The target is precorrin-2 dehydrogenase from Eubacteriales.

Target sequence: MDCTAYRFPLFIDLHGKKAVIVGGGKIALRRAEVCLAFGAEVTIIAPECEAVPQGAAFLQRPYEEGDLQGAFLAVAATNRREVNAQVGREARDAGIFVSVADRKEESTFFFPAVCTGSGLVAGVVSQGSEHKKTAAAAKKIRAVLEGIE

Starting minibinder sequence: GLDPELERLLRRLYREAVRTGDYKKFRKQMDDILDENYEANDEFSDLFALANELKQKAEELEAKQ

Backbone model:
Amino acid sequence: MDCTAYRFPLFIDLHGKKAVIVGGGKIALRRAEVCLAFGAEVTIIAPECEAVPQGAAFLQRPYEEGDLQGAFLAVAATNRREVNAQVGREARDAGIFVSVADRKEESTFFFPAVCTGSGLVAGVVSQGSEHKKTAAAAKKIRAVLEGIE
Amino acid sequence: GLDPELERLLRRLYREAVRTGDYKKFRKQMDDILDENYEANDEFSDLFALANELKQKAEELEAKQ
């Protein structure tokens, strides 16, 4: 089986792991909620954030060099290309997993479409070239997982 | 890859914003499109990138008025 073009799937225990989410818009918050749902210790860093998720820490200021210290993973999801690029660079230099929401080529991990049901977890990723393929697959997979007895 | 129809829509709305000078409406339109097309995975990133690029360009033009 030749899988060299594929993203390797891992299931990570996020309990007790620090996740730094850079950005305060809807994308950043939805990413933060996923991390929280899987037990991460989430810190959101942004100048503004209207609806900080319950359970997340919030640093109301712009991202600053060094803000990723101690992070297991980081998410760059601001509306500023230069900030997202900086977060991506600093994470990669420090060996911290990073998702750069506006440049998947700068990321070292990729959020899957997450499917749960009947005590099972599945994730679907693509290589980013297929429009809406993972969403369509995830819908079918969720139905399968819900039907397992 | 970004749906060509969505790309055309974003760029058309940007051109309209430049023509009319109504950048507040444009930013809301971009945010509405992002919300309507949100996916929990990284396939959304191309749409997010283009919308943010166009919003930044609009911000620069607005500041020069």

Every structure and binding effect described here is a computer prediction, not a measurement.

Q: What does S45D do in helix 3 of the starting binder?

A: It is expected to reduce affinity. The binder's Ser45 only grazes target residues Ala101, Asp102 and Lys104, whereas aspartate rests against Ala101 and forms a salt bridge with the target's Arg31. Placing a negative charge near Asp102 may cost more than that bridge returns. The starting design remains the parent, the best design so far, on which each mutant is built.

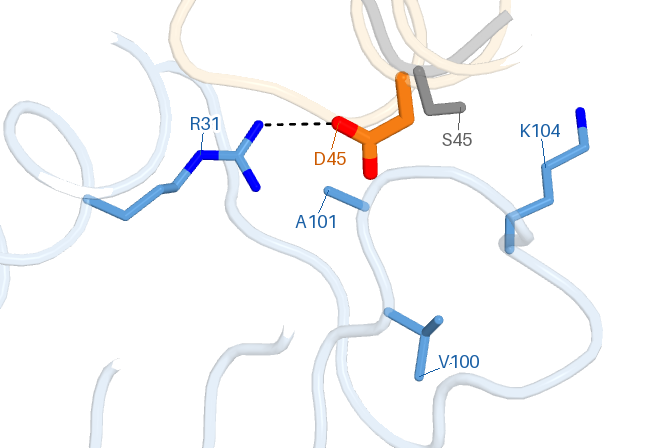
S45D is shown with the old side chain in gray, the new one in orange and target residues, including Arg31, Ala101 and Lys104, in blue. These views use one predicted model apiece and draw its polar contacts as dashes; only those that persist from model to model count as bonds in the text.

Q: How does F48W, one turn along the helix, compare with the parent?

A: This mutation is predicted to be harmful and is dropped. Tryptophan touches the same target residues as phenylalanine: Ile27, Ala77, Ala101 and Asp102. However, the binder's Asn52 loses its hydrogen bond to the backbone of target Thr78, which suggests that the larger ring disturbs the fit nearby.

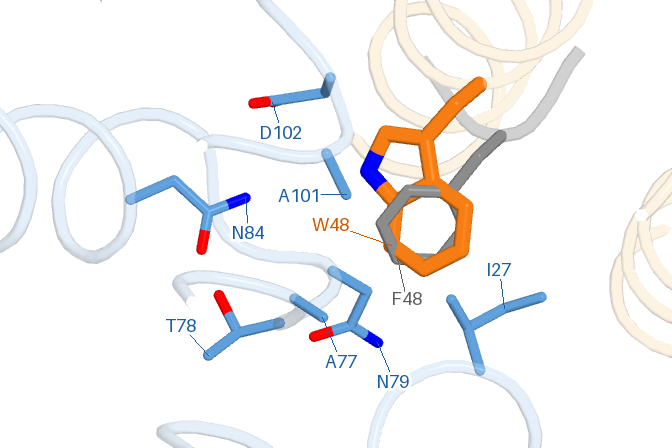
F48W is shown with target residues Ile27, Ala77, Thr78, Ala101 and Asp102.

Q: What about F48N at the same position?

A: Asparagine is predicted to destabilize the complex, so Phe48 stays. The new amide hydrogen-bonds to the backbone of target Ala101 and still touches Asp102, but no longer reaches Ile27 or Ala77. Taken with tryptophan, this implies that the largely nonpolar patch suits a hydrophobic group of about phenylalanine's size.

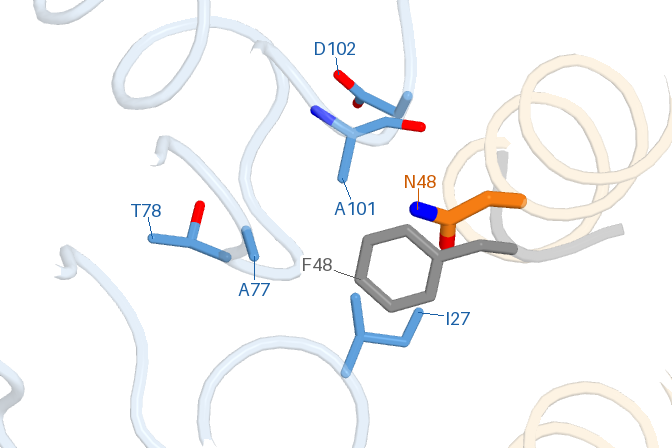
F48N appears among target residues Ile27, Ala77, Ala101 and Asp102.

Q: What follows from D46F in helix 3?

A: It is predicted to be harmless, but offers no gain and is not kept. Aspartate and phenylalanine alike only brush the target's Lys104, so the position probably contributes little. New contacts elsewhere, from binder Asn37 to target His131 and binder Asp42 to target Gln127, bring no net benefit.

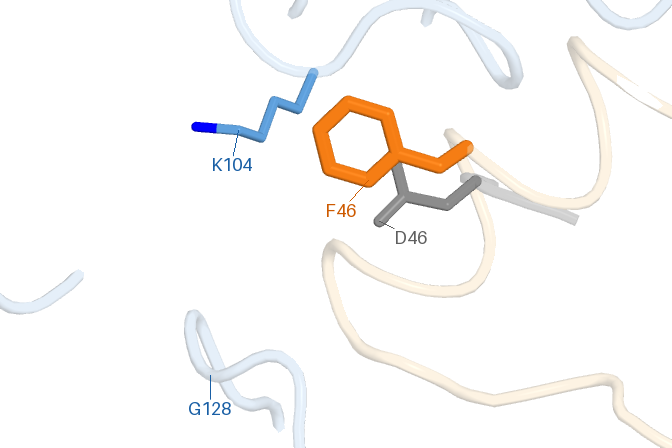
D46F is drawn with target residues Lys104 and Gly128.

Q: How does D35M/Y38Q, in helix 2 and the following loop, fare?

A: The pair is expected to enhance affinity and becomes the parent. The binder's Asp35 touches target Lys26 and forms a salt bridge with Arg30; methionine gives up that bridge and lies against Lys26, Ile27 and Arg30. Its flexible, nonpolar chain may suit isoleucine and the hydrocarbon stems of the basic residues. Binder Gln38 makes lighter contact with target Ile27 and Arg30 than tyrosine does. Farther along the loop, Glu39 gains contact with target Ala113, and Asn41 with target Val125 and the Ser126 backbone. Neither mutation can take the credit alone.

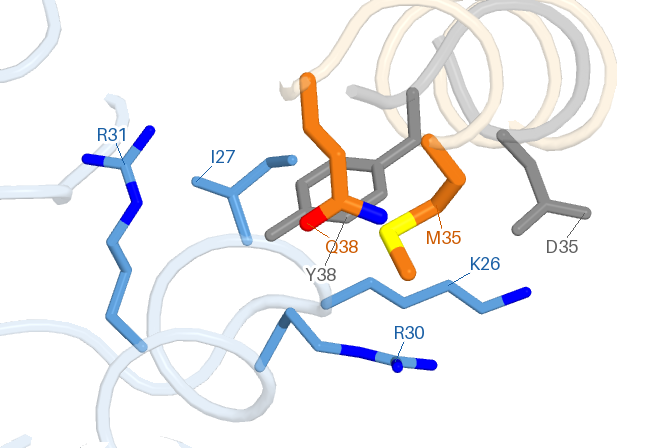
D35M/Y38Q is shown beside target residues Lys26, Ile27, Arg30 and Arg31.

Q: What happens when Q56N shortens a side chain in helix 3?

A: The change is predicted to stabilize the complex and is carried forward. Binder Gln56 has no lasting contact with the target, while asparagine hydrogen-bonds to target Asn79, its backbone included, and to Arg80. The shorter amide seems better placed for this polar loop, enough to outweigh the lost bond between binder Asn52 and target Thr78.

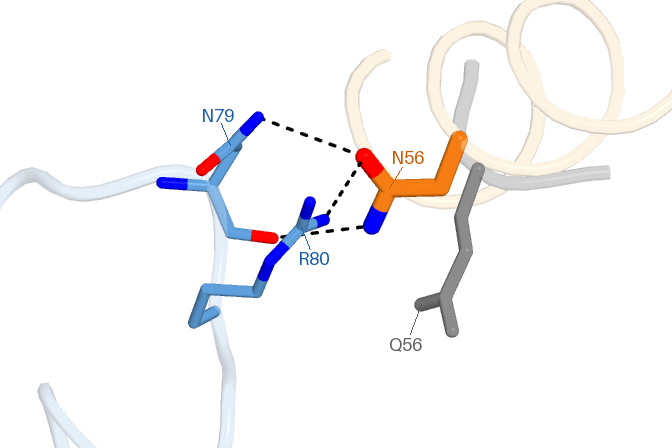
Q56N appears with target residues Asn79 and Arg80.

Q: Does it matter if Q38Y restores the loop's original tyrosine?

A: Predicted affinity hardly changes, and the parent stands. In this parent, Gln38 hydrogen-bonds to target Arg31; tyrosine instead bonds to and leans on Arg30, perhaps an even trade. The tie hints that Met35 accounts for the earlier double mutant's gain, although the background now includes Asn56.

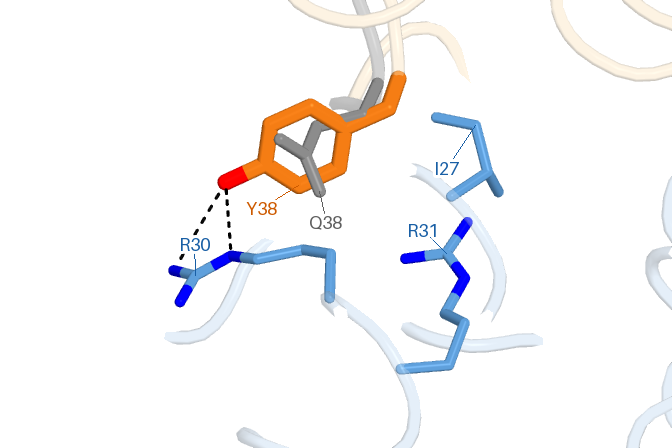
Q38Y is drawn with target residues Ile27, Arg30 and Arg31.

Q: What is the effect of N41S/E43S, where the loop enters helix 3?

A: Together they are expected neither to help nor to hurt, and are set aside. At binder position 41, serine swaps asparagine's hydrogen bond to the backbone of target Phe111 for one to that of Ser126, and touches Val125. At position 43, serine keeps glutamate's contact with target His131, adding a hydrogen bond to it and contact with Ser129. These polar arrangements appear roughly interchangeable.

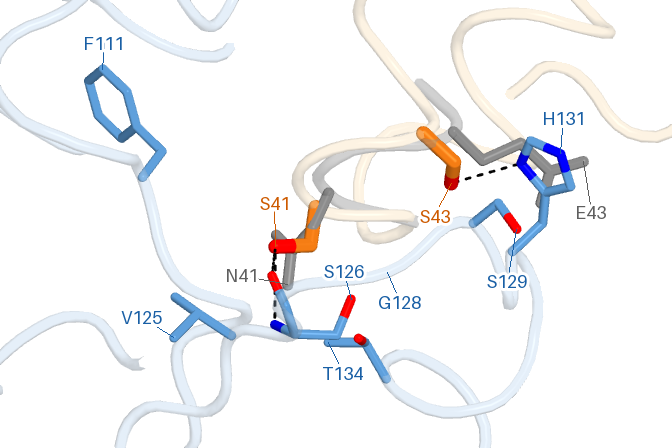
N41S/E43S is shown with target residues Phe111, Val125, Ser126, Ser129 and His131.

Q: How does the loop mutant Q38I perform?

A: Isoleucine is predicted to be helpful, making this the new parent. Glutamine's hydrogen bond to target Arg31 gives way to packing against Ile27, Arg30 and Arg31. Binder Asn52 also regains its bond to the backbone of target Thr78, which binder Phe48 stops touching. Since tyrosine brings no gain here, the advantage may lie in isoleucine's compact, branched, nonpolar shape.

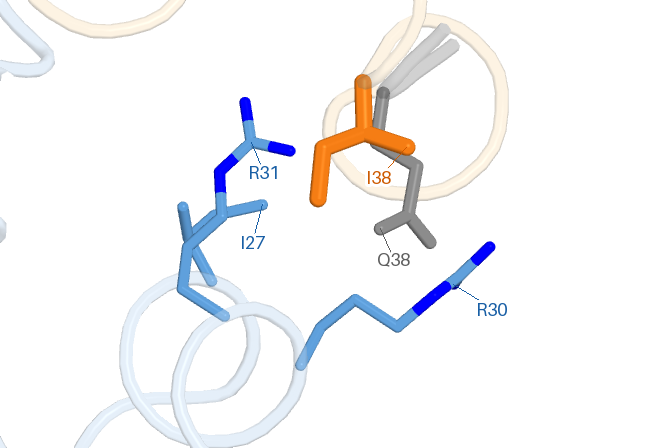
Q38I appears beside target residues Ile27, Arg30 and Arg31.

Q: What comes of E43V/S45Q in helix 3?

A: This combination is expected to hurt and is discarded. Valine retains glutamate's contacts with target Ser129 and His131, but its side chain cannot make the hydrogen bond to His131. Binder position 45 moves from target Asp102 to Ala101 and Lys104, bonding to the latter's backbone, and binder Asp42 gains a salt bridge with that lysine. The lost bond or the extra bulk at 45 could be responsible, but the pair does not separate them.

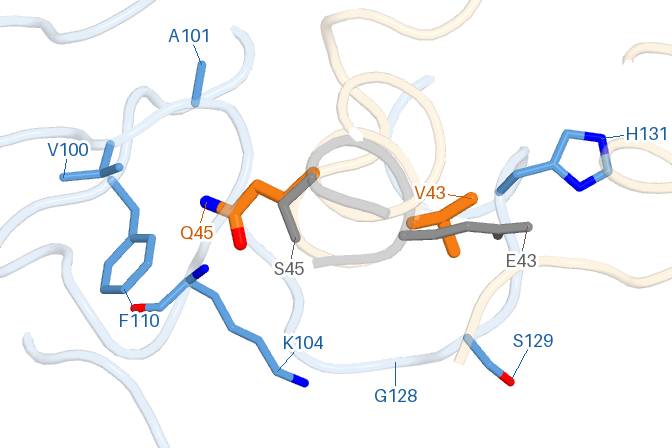
E43V/S45Q is drawn with target residues Ala101, Lys104, Ser129 and His131.

Q: What if N41D adds a charge to the loop?

A: The predicted effect is neutral, so Asn41 remains. Asparagine sits against target Val125, whereas aspartate only skims Arg7 and Ser126. Binder Asp42 and Ser45 both gain interactions with target Lys104, which may offset the loss.

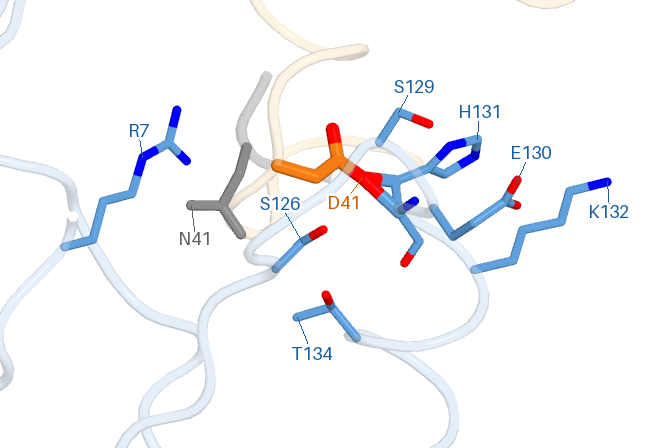
N41D is shown with target residues including Arg7, Ser126 and His131.

Q: How does the binder respond to E39P/F44Y, in the loop and helix 3?

A: The pair is predicted to destabilize the complex greatly and is not adopted. Proline loses glutamate's salt bridge with target Arg142 and its contact with Ala113. Tyrosine leaves phenylalanine's partner, target Ile27, for His131 and bonds to its backbone. The whole binder shifts, and despite some new contacts, its Ile38, Ala40 and Asn41 come away from target Arg31, His131 and Val125, respectively. Proline's rigid backbone, the missing charge or the added hydroxyl could each contribute.

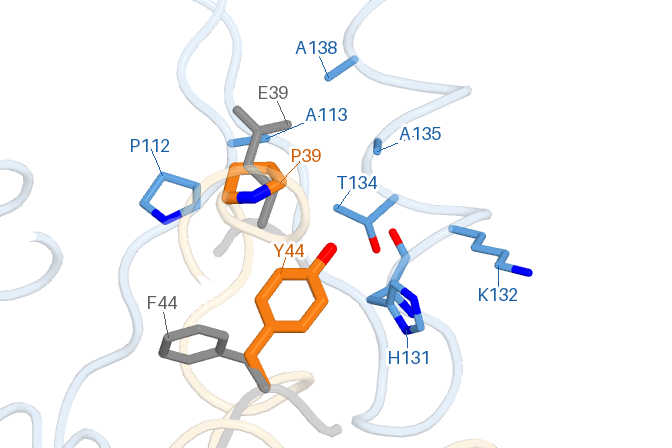
E39P/F44Y appears with target residues including Ala113, His131 and Thr134.

Q: What does lengthening an acidic side chain in helix 3 with D42E do?

A: It is expected to leave affinity about level, and the parent is retained. Both acids form a salt bridge with target Arg7 and touch Lys104. Glutamate also reaches Gln127 and Gly128, but the shared charge pairing probably matters more than the extra reach.

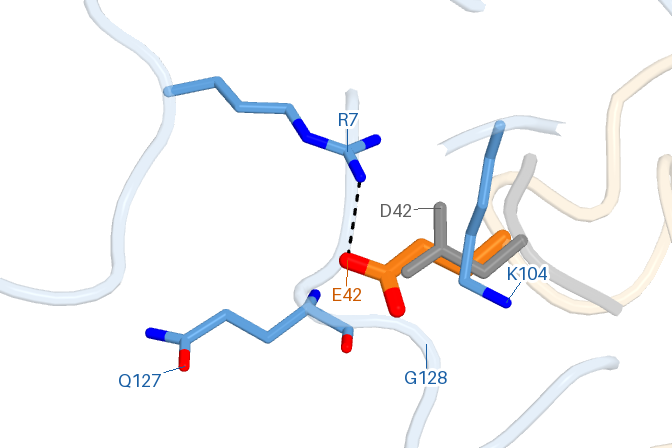
D42E is drawn with target residues Arg7, Lys104, Gln127 and Gly128.

Q: And E43Q, which removes the charge next door?

A: Glutamine is predicted to be harmless, with no advantage that would carry it forward. It loses glutamate's contact with target Ser129 but still touches and hydrogen-bonds to His131. A negative charge therefore looks unnecessary at binder position 43.

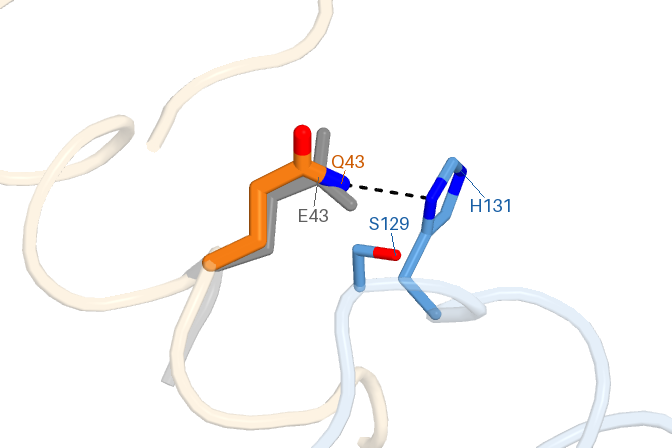
E43Q is shown beside target residues Ser129 and His131.

Q: How does E43S behave on its own?

A: Little change in affinity is expected, and Glu43 stays. Serine makes only faint contact with target His131, without glutamate's hydrogen bond or contact with Ser129, while binder Asp3 and Ser45 pick up contacts. That bond thus seems dispensable, so its loss alone is unlikely to explain E43V/S45Q.

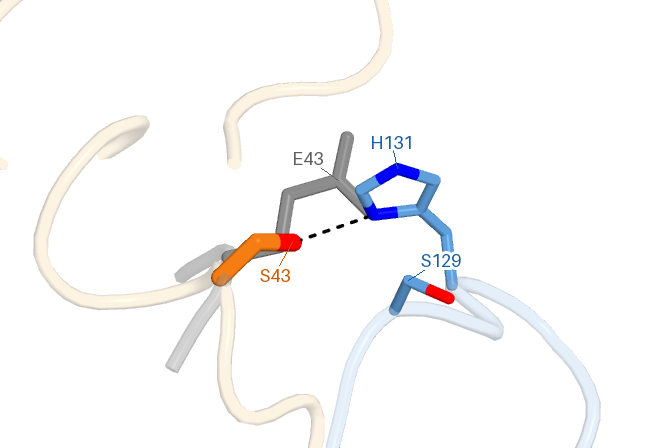
E43S appears with target residues Ser129 and His131.

Q: What is the result of F44V in helix 3?

A: Valine is expected to reduce affinity sharply and is rejected. The binder's Phe44 rests on target Ile27, while valine scarcely reaches Ile27 or Ala101. Binder Glu39 and Asn41 also lose their packing against target Ala113 and Val125, and binder Glu43 its bond to His131. The ring may be an anchor that positions the neighboring loop.

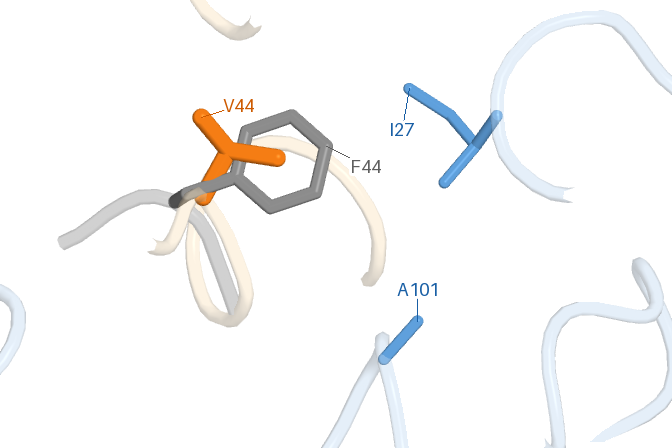
F44V is drawn with target residues Ile27 and Ala101.

Q: Where does D31Q/D42Y, in helices 2 and 3, stand against the parent?

A: It is predicted to be very harmful, so the parent is unchanged. Binder position 31 touches target Lys26 either way. Tyrosine at 42 spreads over target Arg7, Lys104, Gln127 and Gly128 but cannot replace aspartate's salt bridge with Arg7. Other contacts rearrange, with losses that include binder Leu34 on target Ile27 and a bond from binder Asn56 to target Asn79. The missing bridge is a plausible cause, though neither mutation is tested alone.

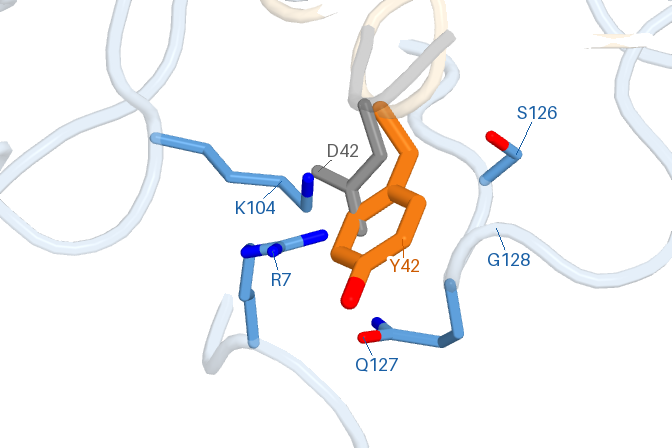
D42Y is shown with target residues Arg7, Lys104, Gln127 and Gly128.

Q: Which design is best overall?

A: The Q38I mutant, which differs from the start by D35M/Y38I/Q56N. Together these mutations are expected to enhance affinity greatly, and the interface is modelled with confidence.

Its sequence is: GLDPELERLLRRLYREAVRTGDYKKFRKQMDDILMENIEANDEFSDLFALANELKNKAEELEAKQ

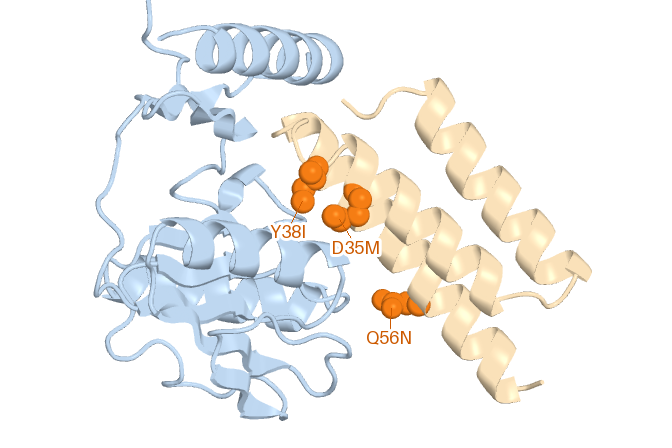
The whole final complex is shown with the target in pale blue, the binder in pale orange and the side chains that differ from the start as orange spheres.

Q: What does this target want from a binder?

A: The predictions favor hydrophobic packing around the target's Ile27. On the binder, that means phenylalanine at 44 and 48, with methionine at 35 and isoleucine at 38 lying along the target helix that bears Lys26, Arg30 and Arg31. Around this core, they favor an acid at 42 for target Arg7 and asparagine at 56 for target Asn79. The best model also pairs binder Glu39 with target Arg142, and binder Asn52 with the backbone of target Thr78, though neither is tested separately.

Binder positions 41 and 43 accept the polar replacements tried, and 46 accepts even phenylalanine. The predictions argue against shrinking Phe44, replacing Phe48 with a larger ring or a small amide, and putting aspartate at 45. They also disfavor E43V/S45Q and, much more strongly, E39P/F44Y and D31Q/D42Y, even though each of these makes new contacts.